# Two helices on a bacterial ester cyclase: a minibinder, round by round

## The target and its site

The target is an ester cyclase from a bacterium, and the sequence used here may be only one domain of it.

Target sequence: MVFARRDRGRALPDRQSDHRHGADLRLARRSAGALSTMSETTLVTLAERWRLLWNGDLALGREIIADDFVAHAAPMTGSGDDLIRGRTALEAWISGIHELLDELAFTYELGPITQGNLMAVRWRARGCYRGGFPGSPPEAIGRAVTFTGTDSLRTEDGCIVEYWGNADSLLFVQQLGVQTMPGY

The binder is a 69-residue minibinder built mainly from two helices.

Starting design: MTKEQFELLIQLSMEDSERNRKIADELIEKWEKEGASEKSLEFVYFIAYSDFWNFFEGFAAFIKEMEKS

Predicted starting complex, target first:
Amino acid sequence: MVFARRDRGRALPDRQSDHRHGADLRLARRSAGALSTMSETTLVTLAERWRLLWNGDLALGREIIADDFVAHAAPMTGSGDDLIRGRTALEAWISGIHELLDELAFTYELGPITQGNLMAVRWRARGCYRGGFPGSPPEAIGRAVTFTGTDSLRTEDGCIVEYWGNADSLLFVQQLGVQTMPGY
Amino acid sequence: MTKEQFELLIQLSMEDSERNRKIADELIEKWEKEGASEKSLEFVYFIAYSDFWNFFEGFAAFIKEMEKS
């Protein structure tokens, strides 16, 4: 079986326009009073705010997370049927990860890929384990951790309403040296 | 959205799922030898399969939306 490999010579989305971002924002501000406000909202901007939220800017939750938000994600605590509902629960989940990992940072490696009101991003997380994960031995504290995942997001009216998340969850658990899940 | 980017996303997500499955097999073997409870072993499989099902549901939503266009 042939594994697909990407070399650095293959065409990727052009990122050179990033250094012009500031000039584009000024133009958009000048136009906002003359045009519909819906024209300034894009899924790309919402995806960037989603990343900043996961990087700990929890104030963004009130701006981008719908009241009826639902997350579908693998539970690290054992129940696969639990849904995370609402902004407060999402913020608690994000805060919990930041309590486990120092210097936690999410970056995008692919996307956003969009279709209609849907977007998908592939991300990488990096951090330093500070302790607190059940079953992890003390010698794991201080380990560099990296893992990847994919977020699928449904939007309505400029807010995220539904999230399907998958991640290298067992790779994460393995990096923390977990031998068994106590009390499970 | 490009077809190429969408196909790459699926490929990478399927590689993540396969990696999780391999780690699950390794953990199950090791934890069984160490006398882990049946519930601990079930947790490992449940996490591995839940990641796959969450991706599958998100992917299905994308396919439905693409079929509208």

The site combines several kinds of surface. Target strands offer greasy residues such as Leu110, Ile113, Leu118 and Ala120, along with the charged Arg122 and Arg154 and the broad ring of Trp164. Beside them lie Asp168, the helical stretch around Leu170, and a C-terminal tail running through Val178, Met181 and Tyr184.

In the starting design, helix 1 of the binder lays Leu8 and Leu9 on the greasy strands, places Asp16 and Arg19 near the charges, and reaches the tail with Trp31. Helix 2 brings Phe43 to the tail, Ile47 to Leu170, and Phe62 to the strands around Leu118.

Both the structures and the effects on binding described here come from a prediction model; none has been measured in a laboratory. Each round changes the reference, meaning the best design so far, and a change is kept only if the prediction improves.

## Leu110, Trp164 and the end of helix 2

Round 1 makes two substitutions, p.Leu8Phe/p.Gly58Tyr, one on each helix. The double variant is predicted to bind much more weakly, so the reference stands. In the reference, Leu8 rests against the target's Leu110, while Gly58 only grazes Ser152 and Trp164. Both new side chains are larger and aromatic, but the model gives no reliable placement for either, so the contacts cannot explain the drop or divide the blame.

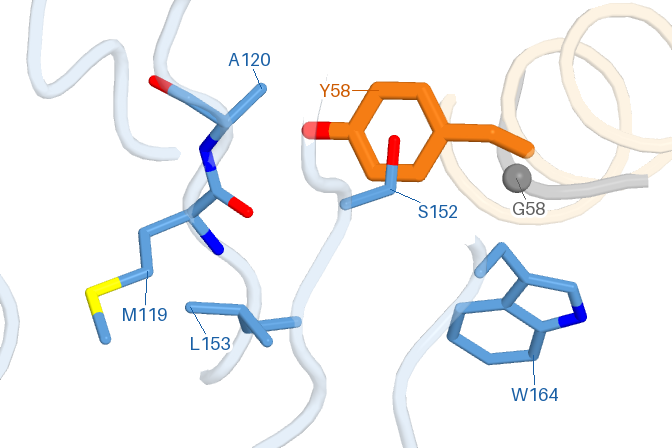
Close-up of p.Gly58Tyr near the target's Ser152 and Trp164, with the variant laid onto the earlier design's pose; the old side chain is gray, the new one orange and the target's residues blue. Dashes in these pictures mark polar contacts in a single prediction; the text counts only contacts that most of the models share.

Round 2 returns to the same helix 1 position with p.Leu8His alone. The substitution is predicted to be harmless, with no real gain, and the reference is kept. His8 still lies against Leu110, which may be why so little changes. Elsewhere, the binder's Glu26 picks up a hydrogen bond to the target's Gln174.

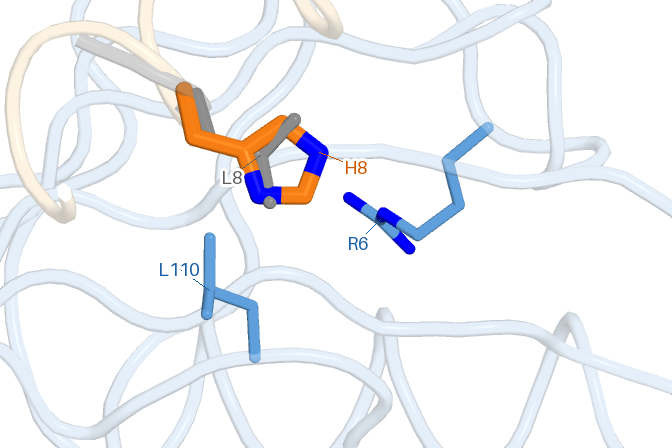
Close-up of p.Leu8His beside the target's Arg6 and Leu110.

Round 3 moves to the far end of helix 2 with p.Glu65Pro. The result is a poorer predicted binder, and it is set aside. Glu65 touches the target's Gln115, Gly116 and Leu118, whereas Pro65 has no dependable modelled position. Proline fits poorly within a helix, so a disturbed helix end is a likely reason.

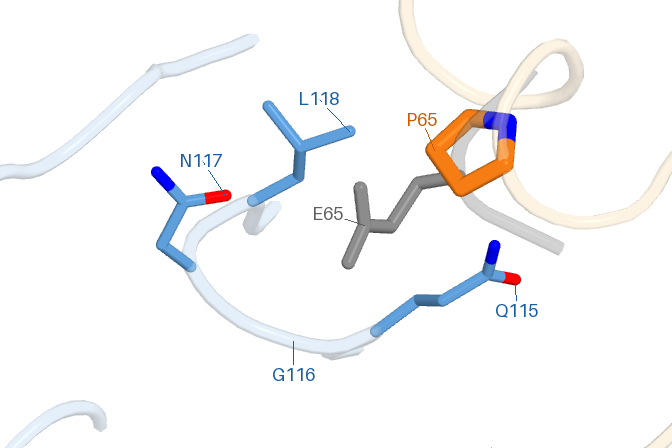
Close-up of p.Glu65Pro near the target's Gln115, Gly116 and Leu118.

## Between Arg122 and Asp168

Round 4 pairs p.Asp16Tyr/p.Phe59Met, on helix 1 and helix 2. Together they are predicted to bind more tightly, and both carry forward into the new reference. Asp16 forms a salt bridge with the target's Arg122 but also sits close to Asp168, which has the same charge. Tyr16 lies against Arg122, Thr148 and Asp168 instead. Phe59 has no steady contact, and Met59 only brushes Ser152. Some neighboring contacts are lost, including a hydrogen bond from the binder's Asn20 to the backbone of Ala167. Relief from the like charge at Asp168 may help, though the pairing leaves each substitution's share unknown.

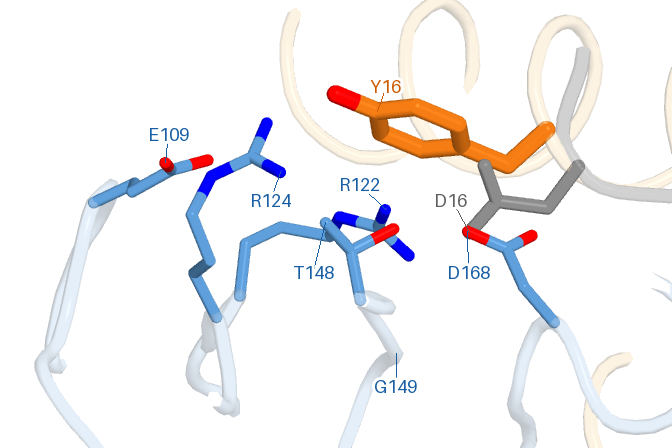
Close-up of p.Asp16Tyr among the target's Arg122, Thr148 and Asp168.

## Leu170 and the C-terminal tail

Round 5 tries p.Ile47Phe in the middle of helix 2. Predicted affinity is much lower, and Ile47 stays. Both side chains rest against the target's Leu170, but with Phe47 the binder's Asn54 loses its contact with His72. The bulkier ring may fit poorly here, although the listed contacts do not account for so large a drop.

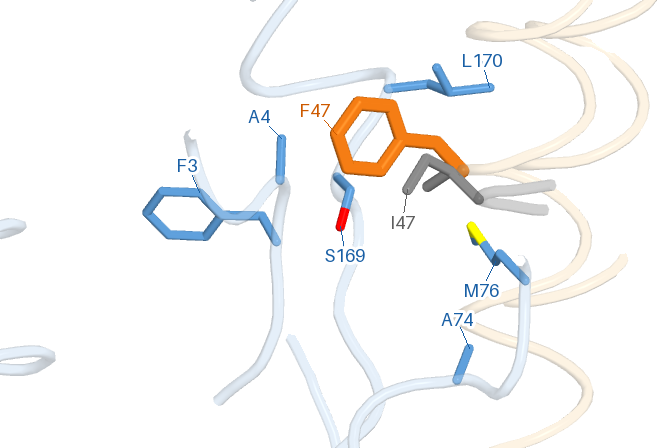
Close-up of p.Ile47Phe near the target's Met76 and Leu170.

Round 6 turns to the end of helix 1 with p.Trp31Asn. The modelled interface deteriorates, and the reference is unchanged. Trp31 covers Val178, Gln179, Thr180 and Met181 on the target's tail and hydrogen-bonds to the backbone of Val178 and Gln179. Asn31 keeps only the contact with Thr180. A small polar side chain probably cannot replace the coverage of a large aromatic one.

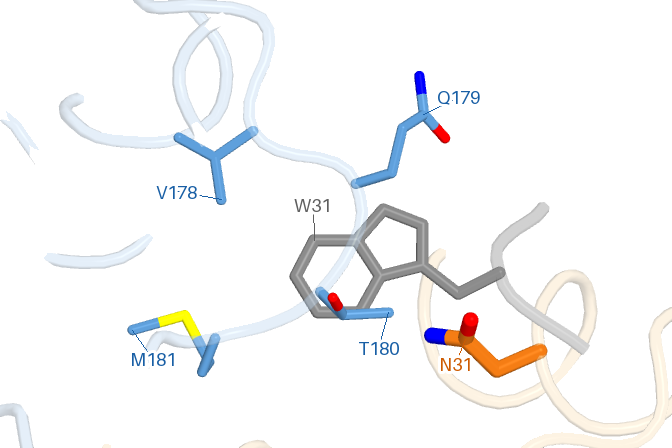
Close-up of p.Trp31Asn at the target's tail residues Val178, Gln179, Thr180 and Met181.

## Arg154, Trp164 and the tail again

Round 7 combines p.Leu27Met/p.Ala61Glu. The pair is a better predicted binder, and both substitutions join the reference. On helix 1, Met27 keeps the contact that Leu27 had with the target's Leu170. On helix 2, Ala61 only skims Leu118 and Trp164, while Glu61 forms a salt bridge with Arg154 and lies against Trp164. The new pairing of opposite charges is a plausible source of the gain, but this round does not isolate it.

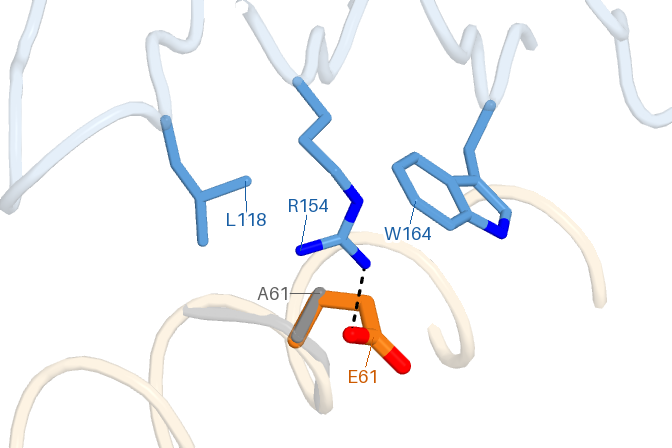
Close-up of p.Ala61Glu with the target's Arg154 and Trp164.

Round 8 changes both helices where they approach the tail, with p.Met27Arg/p.Phe43Leu. Together they are predicted to be harmful, and neither is kept. Arg27 gives up Leu170 for a hydrogen bond to the backbone of Gln179. Leu43 still touches Tyr184 but loses Met181, which Phe43 had reached. The whole pose also shifts, and Trp31 loses Val178. Less greasy contact may be part of the cause, but the two substitutions cannot be separated.

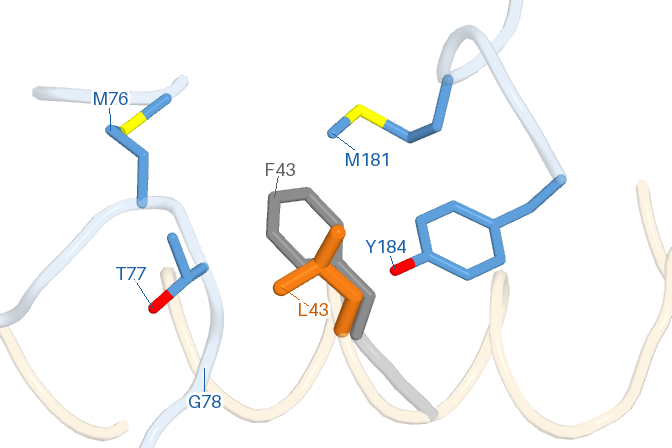
Close-up of p.Phe43Leu near the target's Met181 and Tyr184, with the old binder laid onto the new pose.

Round 9 repeats p.Trp31Asn, now in the updated reference. Again the variant is predicted to bind more weakly, and Trp31 remains. This time Asn31 retains both the hydrogen bond to the backbone of Gln179 and the contact with Thr180, but it loses the packing against Val178, Gln179 and Met181. That suggests the broad surface of tryptophan matters beyond its hydrogen bond.

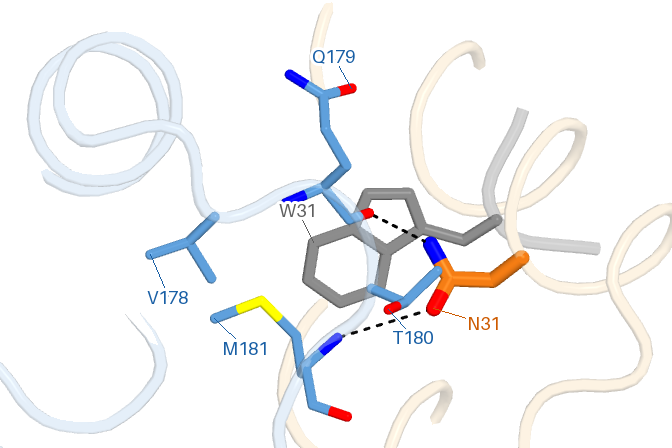
Close-up of p.Trp31Asn in the updated reference, at the target's Val178, Gln179, Thr180 and Met181.

## Thr150 and Trp164 on the strands

Round 10 trims a polar group from helix 1 with p.Ser13Ala. Predicted affinity is essentially unchanged, and the reference stays as it is. Ser13 hydrogen-bonds to the target's Thr150, while Ala13 makes no steady contact. The model seems to place little weight on that single hydrogen bond.

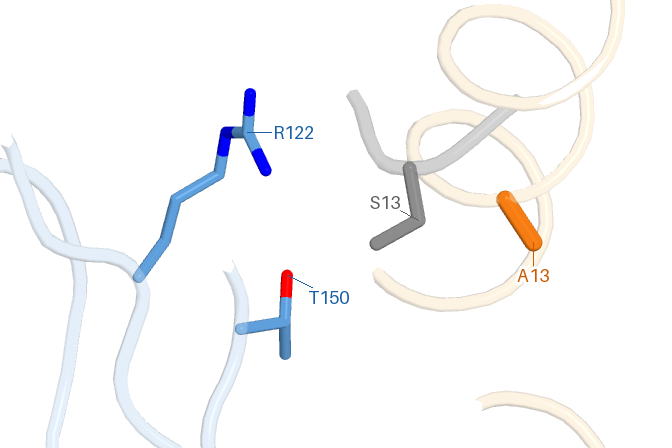
Close-up of p.Ser13Ala near the target's Arg122 and Thr150.

Round 11 revisits helix 2 with p.Gly58Ala. The substitution is predicted to be helpful, and Ala58 enters the reference. Where Gly58 only grazes Ser152 and Trp164, Ala58 settles against Trp164. Tyr16 also gains hydrogen bonds to Arg122 and to the backbone of Gly149, while Leu12 loses Leu110 and Phe55 loses Thr150. Alanine's small methyl group probably adds contact without demanding much room.

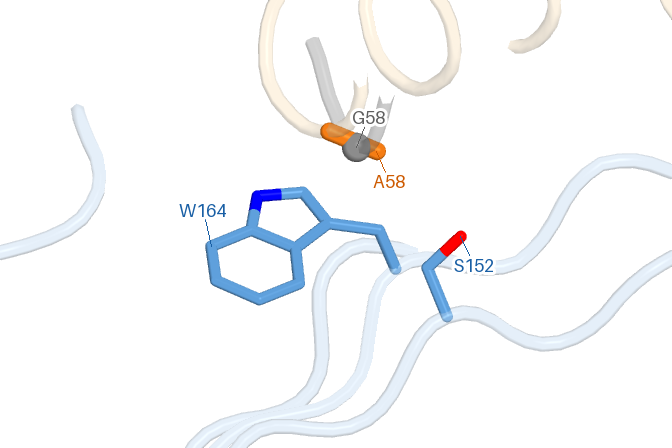
Close-up of p.Gly58Ala with the target's Ser152 and Trp164.

Round 12 joins p.Leu8Met/p.Glu61Leu. The pair leaves predicted affinity about where it was, and neither substitution is adopted. Met8 holds on to Leu110. Leu61 still lies against Trp164 but has no charge with which to keep the salt bridge to Arg154. The greasy contact may compensate for the lost charge pair, though Met8 could also be masking an effect.

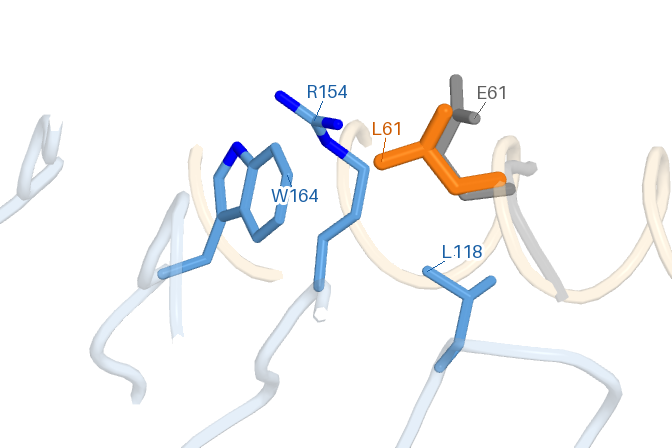
Close-up of p.Glu61Leu near the target's Arg154 and Trp164.

## Helix 2 over Met181 and Tyr184

Round 13 tests p.Phe43Met. The modelled interface improves, and Met43 becomes part of the reference. Phe43 touches the target's Met181 and Tyr184; Met43 keeps both and adds Pro75 and Gly78. Ser40 gains Met181 and Asp51 gains Ala167, while Ser37 loses its hydrogen bond to the backbone of Tyr184. Methionine's flexible, greasy chain may suit this mixed surface better than a rigid ring.

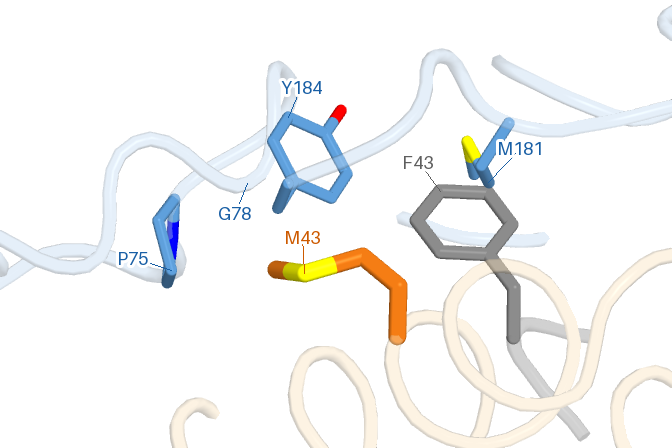
Close-up of p.Phe43Met among the target's Pro75, Gly78, Met181 and Tyr184.

Round 14 substitutes a neighbor, p.Tyr45Glu. It is predicted to be neutral, and Tyr45 is retained. Neither side chain has a steady contact with the target, which fits the flat result. A few contacts do disappear elsewhere, including Lys39 against Tyr184.

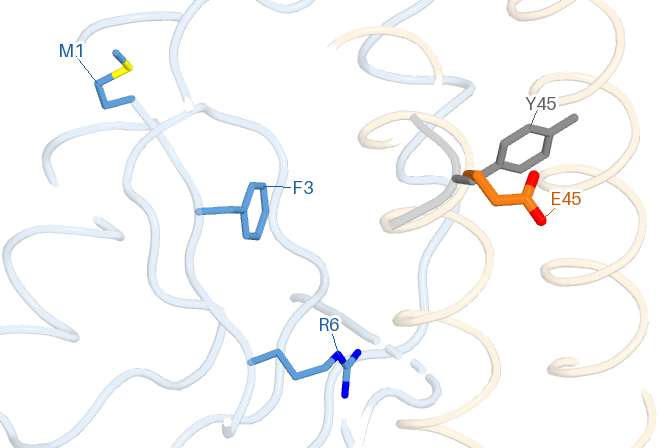
Close-up of p.Tyr45Glu, with the target's Met1, Phe3 and Arg6 drawn.

Round 15 applies p.Ile47Phe/p.Asn54Met. The double variant is a much poorer predicted binder, and the reference is not altered. Phe47 keeps Ile47's contacts with Met76, Leu170 and Met181. Met54 still touches His72 but loses the hydrogen bond that Asn54 makes to its backbone. Tyr16 also loses its hydrogen bonds to Thr150. Round 5 saw a similar fall with Phe47 alone, so that ring is a likely contributor; the effect of Met54 remains unclear.

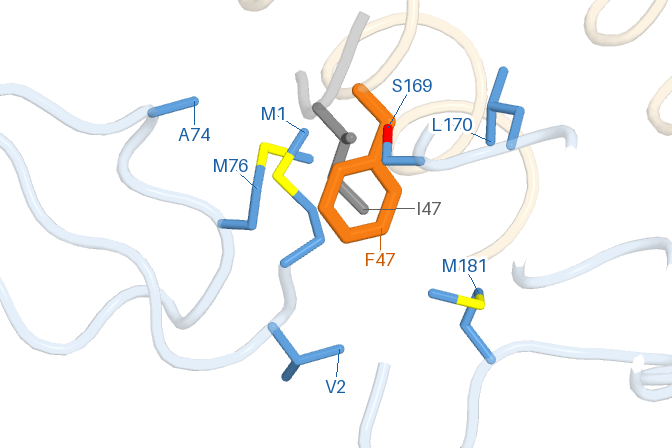
Close-up of p.Ile47Phe in the later reference, near the target's Met76, Leu170 and Met181.

## The finished interface

The best design is the reference from round 13. It differs from the start by p.Asp16Tyr/p.Leu27Met/p.Phe43Met/p.Gly58Ala/p.Phe59Met/p.Ala61Glu, and it is predicted to bind much more tightly than the starting design.

Final design: MTKEQFELLIQLSMEYSERNRKIADEMIEKWEKEGASEKSLEMVYFIAYSDFWNFFEAMAEFIKEMEKS

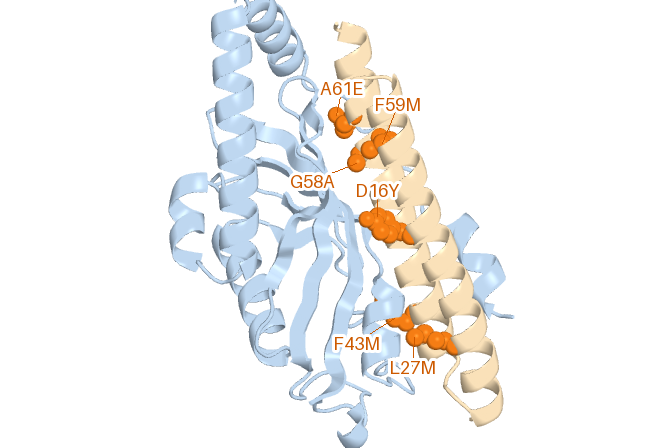
The whole final complex, with the target in pale blue, the binder in pale orange and the side chains that differ from the start as orange spheres.

## What this target wants from a binder

The predictions favor a large aromatic side chain at position 31, spread over the target's tail; asparagine does worse there in both backgrounds. Position 43, over Met181 and Tyr184, favors methionine over phenylalanine. Position 47, against Leu170, favors isoleucine, and phenylalanine is best avoided.

Beside Trp164, position 58 favors a small alanine. Tyrosine there appears only in a poor pair, so its own effect is uncertain. Tyrosine at 16, between Arg122 and Asp168, and glutamate at 61, facing Arg154, both arrive in helpful pairs. Glutamate's charge may not be essential, since leucine, tested alongside Met8, does about as well. Methionine at 27 also comes from a helpful pair, while arginine there appears only in a harmful one.

Position 8 tolerates histidine, and perhaps methionine, as long as Leu110 stays covered. Position 13 can lose its hydroxyl without a predicted penalty. Near the end of helix 2, proline at 65 is one to avoid. Overall, the predictions favor broad, greasy coverage of the tail and Leu170, with side chains sized to fit beside Trp164.